Nanobody edits against an archaeal Archease domain-containing protein

The target was an Archease domain-containing protein from Archaea: MSYEILEHPADEKFRTEGETIEKAFSDAVEAFSEIVGGEGGMYHHDIEVESEGYEPLLFDFLDELIFLQDTEGVVVSSAEELEIEDTDEGHRLTAKIVVDNISDEMALLDIKAPTYSEMKVDHEDGKWVLQAVLDI

The starting nanobody, numbered sequentially rather than by an antibody scheme, was: DVQLVESGGGLVQAGGSLRLSCAASGFTISDSNTYWGRQAPGKGREWVSGIAGDGGSTAYASSVKGRFTISRDNAKNTLYLQMNNLKPEDTALYYCAKRASRGRRKRYWGQGTQVTVSS

In silico complex, binder last:
Amino acid sequence: MSYEILEHPADEKFRTEGETIEKAFSDAVEAFSEIVGGEGGMYHHDIEVESEGYEPLLFDFLDELIFLQDTEGVVVSSAEELEIEDTDEGHRLTAKIVVDNISDEMALLDIKAPTYSEMKVDHEDGKWVLQAVLDI
Amino acid sequence: DVQLVESGGGLVQAGGSLRLSCAASGFTISDSNTYWGRQAPGKGREWVSGIAGDGGSTAYASSVKGRFTISRDNAKNTLYLQMNNLKPEDTALYYCAKRASRGRRKRYWGQGTQVTVSS
């Protein structure tokens, strides 16, 4: 597990690293979950996101996690079987998002939206680095 | 009915500037995540710059950072791309795009506007 929550004045920020782009994206789900306050999981939802670049892919992926929480009444905990496929028009991400049902006893942080602020998706020194700021 | 119509392309000498416009209809541009992409002859599509609906944060591909600026005019429901210090490698068909809502919904693109940068 390769992520850390970074200091940010008004919002929440995370950074992940991985030997593959898929590992870095998978760890971003765990970072997202830690920010929200999610723990463990009961079942999963399959998701698919397509974008023409890795930055918009990360943006749209985080947005899909927020949407899943809002529409299904769940909290995200992790990703399984996350795959990113190169296509003629960019990248397609598929994943099984492990979730738990929200209960009244959970102390969860509401994430409003992802942002492009300070966003990074780079391949540096043999590893992928992802960074994003979430608007709370 | 979502529509995106690009304009402002043309022939420009290296070092020059152009401003592209994308008139949007069928949705509110300030509520949507929109972006500029480009496709050079014989190459795949390349994301250029995006602007988030909420908060209006922006990002740029490394090849254009510092030279291109994305912006929008919510009253005119229009997206812009200011392109400065143009290079021959910026020659491409430029299009604006809107993401559908989350999940499996499709993306929407305009027809594109040609930018040709001569050396």

All structures and effects on binding were computed predictions, not measurements.

The first mutant was G50T+R102G, and its predicted binding declined. In CDR2, Gly50 had only grazed target Tyr116, while Arg102 in CDR3 had formed a salt bridge with target Asp63 and rested against Phe67. The mutant could not be placed reliably, and the two effects could not be separated.

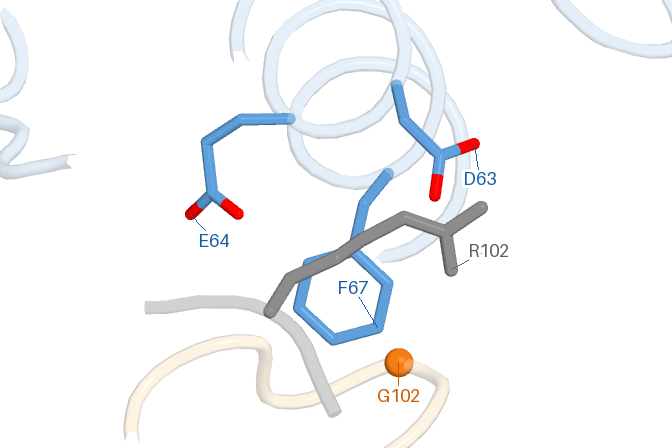
R102G overlaid on the earlier pose, with the old side chain gray, the new residue orange, and target Asp63, Glu64 and Phe67 blue. In every panel, a dashed line is a polar contact in that particular model; the text counts only contacts that most of the models share.

With G50I alone, modelled binding was weaker than in the current lead, still the starting nanobody. No dependable pose emerged. As Gly50 lay close to target Tyr116, there may have been no room for a branched side chain.

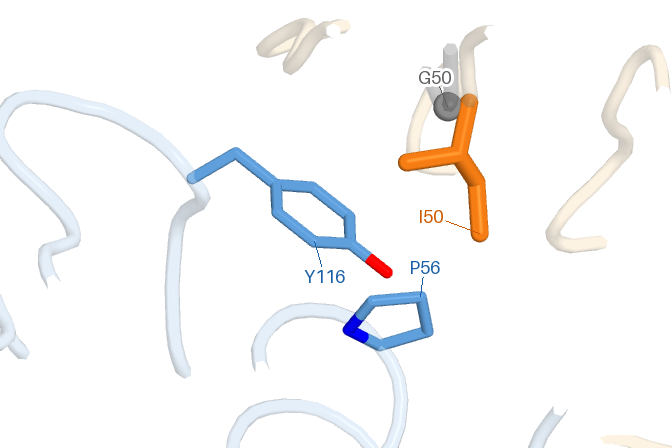
G50I with target Pro56 and Tyr116.

R107Y left the nanobody a much weaker predicted binder. Arg107 in CDR3 had formed a salt bridge with target Glu89, which neutral tyrosine could not replace. The lost charge was a plausible cause, though the mutant's placement was uncertain.

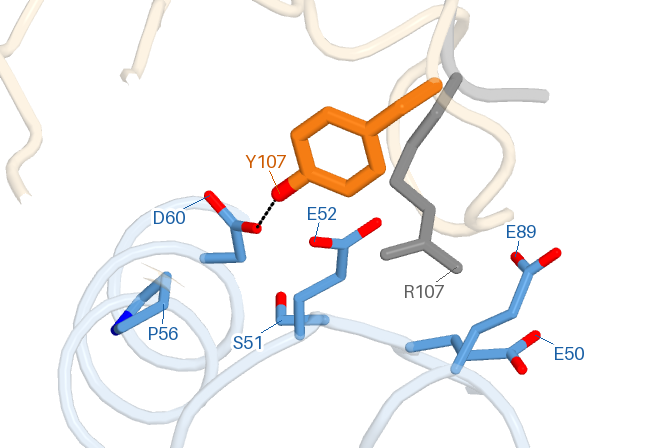
R107Y with target Glu52, Asp60, Glu89 and their neighbours.

G55E was predicted to be about level with the current lead and was not kept. Gly55 in CDR2 had no stable contact. Glutamate reached target Thr115, but binder Asp54 lost touch with target Ala113, perhaps an even trade.

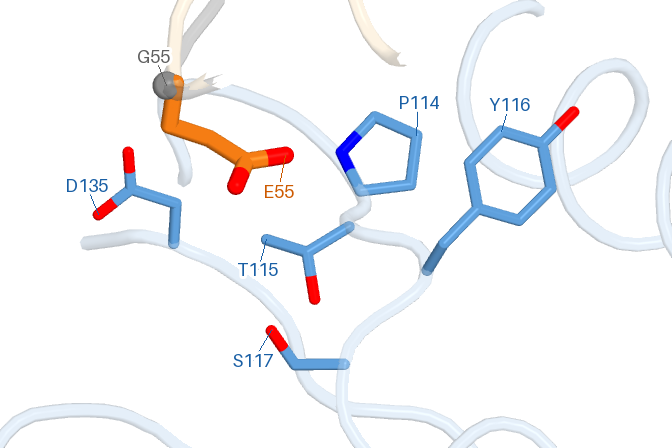
G55E with target Pro114 through Ser117 and Asp135.

The next mutant was Y35K+G103R, and computed binding fell sharply. Tyr35 in CDR1 had lain against target Glu52 and hydrogen-bonded to it, while Gly103 in CDR3 had brushed target Glu64. Although both edits put positive charge near acids, no convincing pose resulted, suggesting that opposite charge alone was insufficient.

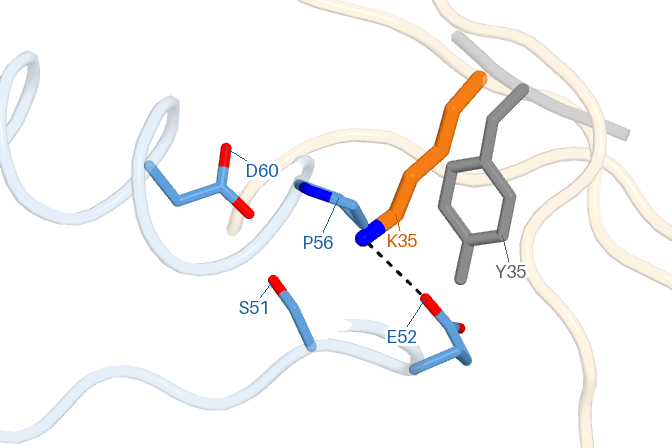
Y35K with target Ser51, Glu52, Pro56 and Asp60.

In Y35M+D54Y, predicted binding was stronger, and this mutant became the current lead. Binder Met35 stayed against target Glu52 without the hydrogen bond. In CDR2, Asp54 had touched only target Ala113, whereas Tyr54 also reached Lys112 and Asp135. Swapping an acid for a broad ring near a target acid may have helped, but neither edit was tested alone.

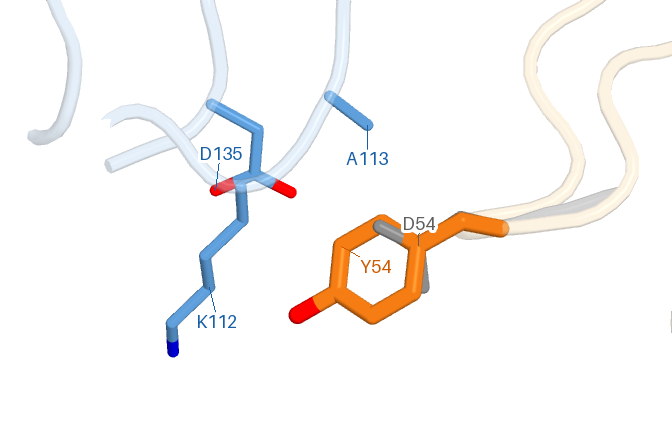
D54Y with target Lys112, Ala113 and Asp135.

G55D+S101G made the nanobody a stronger predicted binder, and both edits were carried forward. Neither position had held a stable contact. Now binder Asp55 met target Thr115, and Gly101 in CDR3 grazed target Glu64. Binder Arg99 also settled against Glu64, and binder Arg102 hydrogen-bonded to the backbone of target Lys112. Glycine may have let the loop adjust, although its share of the gain was unknown.

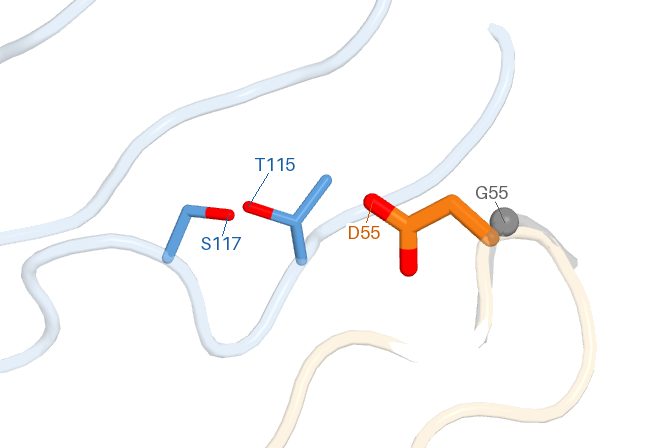
G55D with target Thr115 and Ser117.

R105A was modelled as probably tighter than the current lead and was kept. Arg105 in CDR3 had formed a salt bridge with target Glu48, whereas alanine made no lasting contact. Binder Arg102 also lost its hydrogen bond to target Lys112. These losses did not explain the improvement.

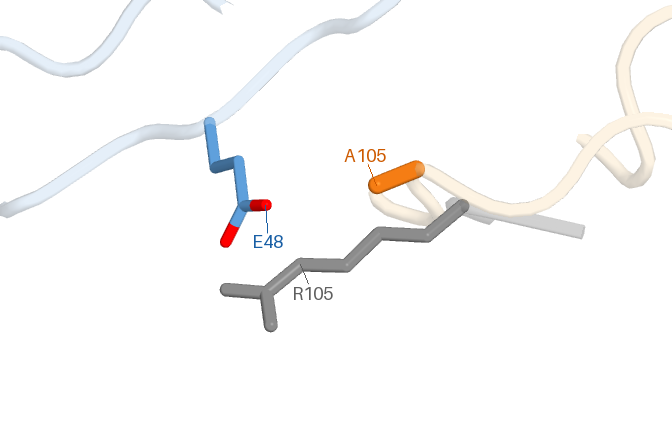
R105A with target Glu48.

M35Q+G103N came next, bringing a large decline in predicted binding. Binder Gln35 hydrogen-bonded to target Glu52 in place of methionine's packing, and binder Asn103 lost the backbone hydrogen bond that glycine had made to target Glu64. Elsewhere in CDR3, Arg99 gained a salt bridge to target Asp60 but lost packing against Glu64, as did Arg102 against target Asp63. Either edit could have been responsible.

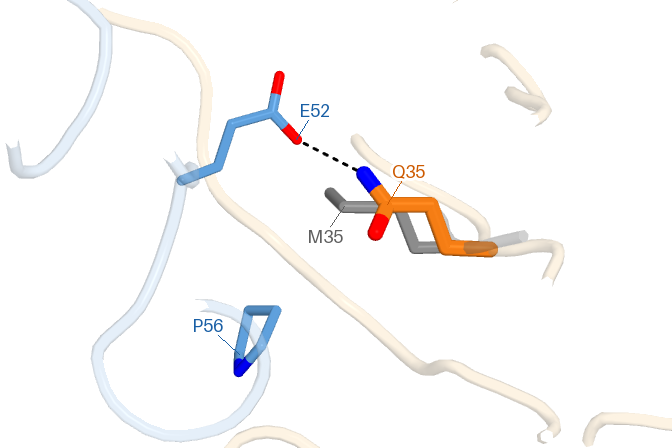
M35Q with target Glu52 and Pro56.

In S32Y+M35Y, the computed association was far weaker than in the current lead. Position 32 in CDR1 made no stable contact before or after. The restored Tyr35 hydrogen-bonded to target Glu52, as did framework Tyr95, while binder Arg107 gave up a salt bridge with target Asp60 and lay against Glu50 and Ser51. That shift may have outweighed the added hydrogen bonds.

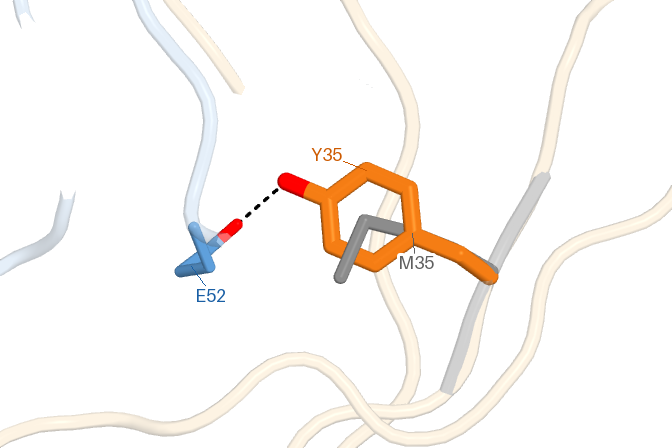
M35Y with target Glu52.

R102N left a much weaker predicted binder. Arginine had paired its charge with target Asp63 and lain against Phe67, but the shorter, neutral asparagine held neither. Binder Arg99 also switched its salt bridge from target Glu64 to Asp60. This single edit suggested that reach and positive charge mattered at position 102.

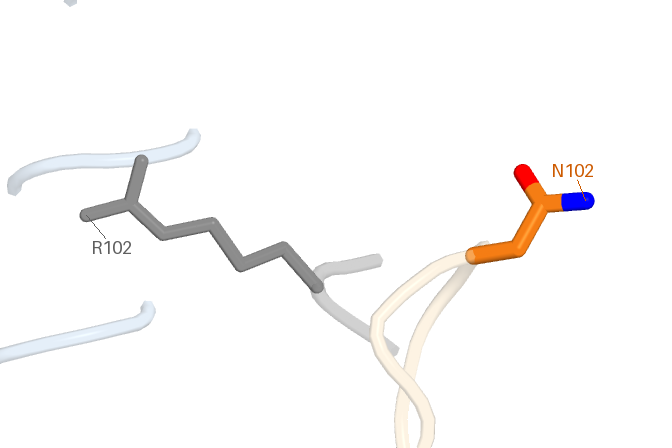
R102N, with the old binder overlaid on the new pose and no target residue near enough to draw.

A59I+R99Y was predicted to be far looser than the current lead. In CDR2, Ala59 had touched target Tyr116, and isoleucine added Glu55 and Met119. In CDR3, Tyr99 stayed against target Asp60 but lost arginine's packing and salt bridge with Glu64. The missing charge was a reasonable suspect, though crowding by isoleucine could not be excluded.

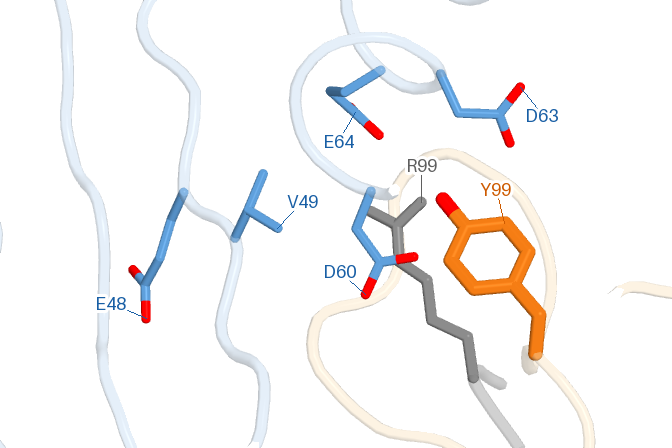
R99Y with target Glu48, Val49, Asp60, Asp63 and Glu64.

The next edit was S57L, and modelled binding dropped steeply. Ser57 in CDR2 had sat against target Tyr116 and hydrogen-bonded to its backbone. Leucine, lacking a hydroxyl, touched target Ser117 instead, and binder Asp55 came away from target Thr115. A small polar side chain appeared to anchor this loop.

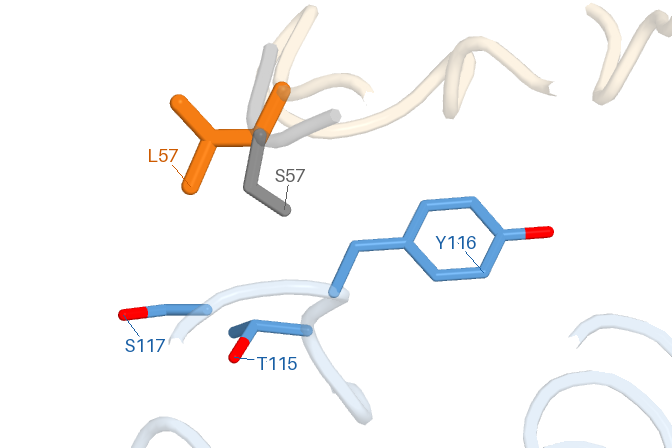
S57L with target Thr115, Tyr116 and Ser117.

In Y54G+A105R, expected binding was weaker than in the current lead. Binder Gly54 lost the ring's contacts with target Ala113 and Asp135, while binder Arg105 regained its salt bridge to target Glu48. Other gains, including a salt bridge from binder Arg102 to target Asp70, did not compensate. Because A105R reversed an earlier improvement, the decline could not be assigned to the missing ring alone.

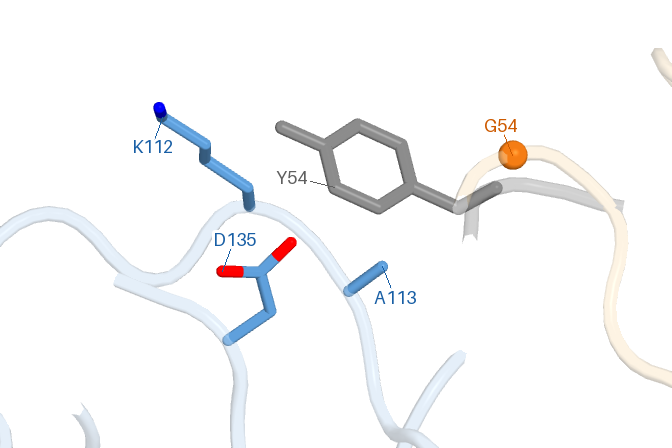
Y54G with target Lys112, Ala113 and Asp135.

D55S+R107S left the nanobody a weaker predicted binder. Binder Ser55 kept the contact with target Thr115 and removed a negative charge near Asp135. Binder Ser107, however, lost arginine's salt bridges to target Glu52 and Asp60, and binder Arg99 left target Glu64 to take them over. Losing Arg107 seemed the likelier cause, in keeping with R107Y.

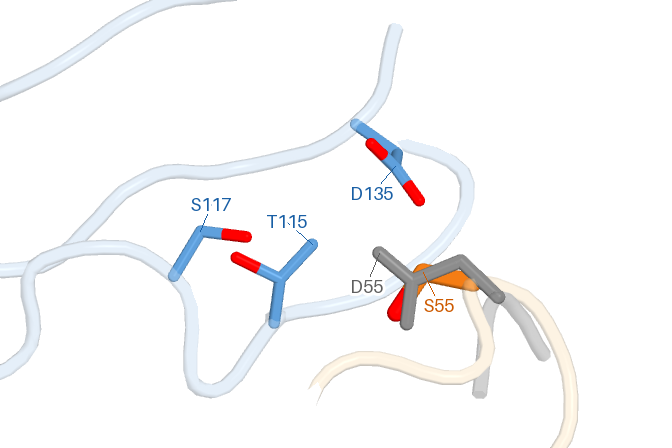
D55S with target Thr115, Ser117 and Asp135.

Y54F was computed to be about as tight as the current lead, which stayed unchanged. Phenylalanine kept the contacts with target Ala113 and Asp135 and also touched Lys112, suggesting that tyrosine's hydroxyl was dispensable.

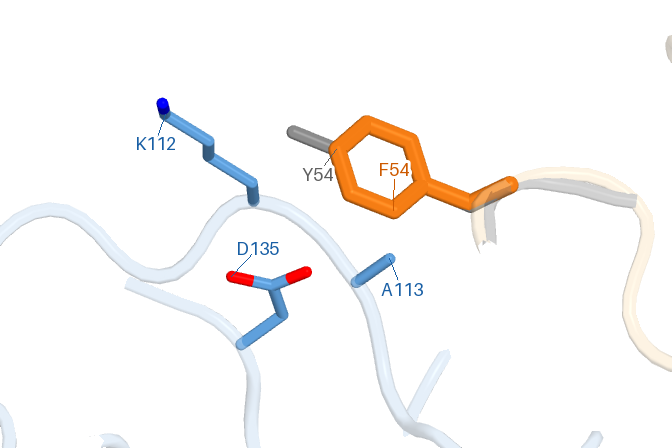
Y54F with target Lys112, Ala113 and Asp135.

The best design overall carried Y35M+D54Y+G55D+S101G+R105A. Its predicted binding was far better than that of the starting nanobody, with moderate confidence in the modelled interface.

Its sequence was: DVQLVESGGGLVQAGGSLRLSCAASGFTISDSNTMWGRQAPGKGREWVSGIAGYDGSTAYASSVKGRFTISRDNAKNTLYLQMNNLKPEDTALYYCAKRAGRGRAKRYWGQGTQVTVSS

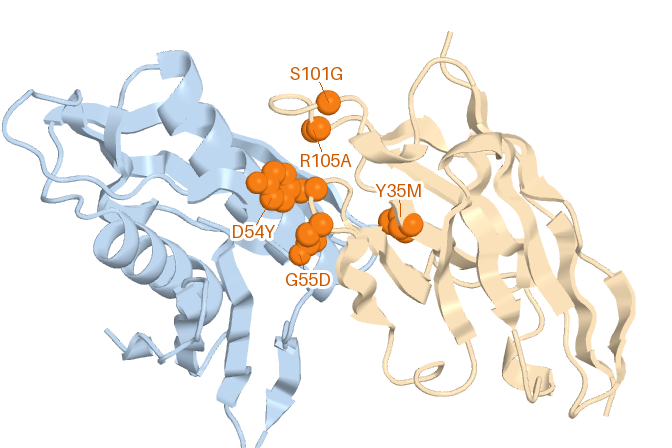
The whole final complex, with the target pale blue, the binder pale orange and the side chains that differ from the start as orange spheres.

The predictions favored a binder that met the target's acidic surface with well-placed CDR3 arginines: Arg99 at target Asp60 and Glu64, Arg102 at target Asp63 and Phe67, and Arg107 at target Glu52 and Asp60. Single edits supported Arg102 and Arg107 most directly. Positive charge did not help everywhere, since alanine outperformed arginine at binder position 105.

In CDR2, they favored a small hydrogen-bonding Ser57 against the backbone of target Tyr116, glycine at 50 and, less certainly, an aromatic ring at 54 against target Ala113 and Asp135. Binder Met35 at target Glu52 and binder Gly103 at target Glu64 looked worth keeping, although both positions were only edited in pairs. Binder Asn33 and Ala52 on target Phe59, and framework Trp47 on target Glu52, Glu55 and Pro56, supplied further packing that went untested. The changes to avoid were neutral replacements for the three interface arginines and bulkier side chains at binder positions 50, 57 and probably 103.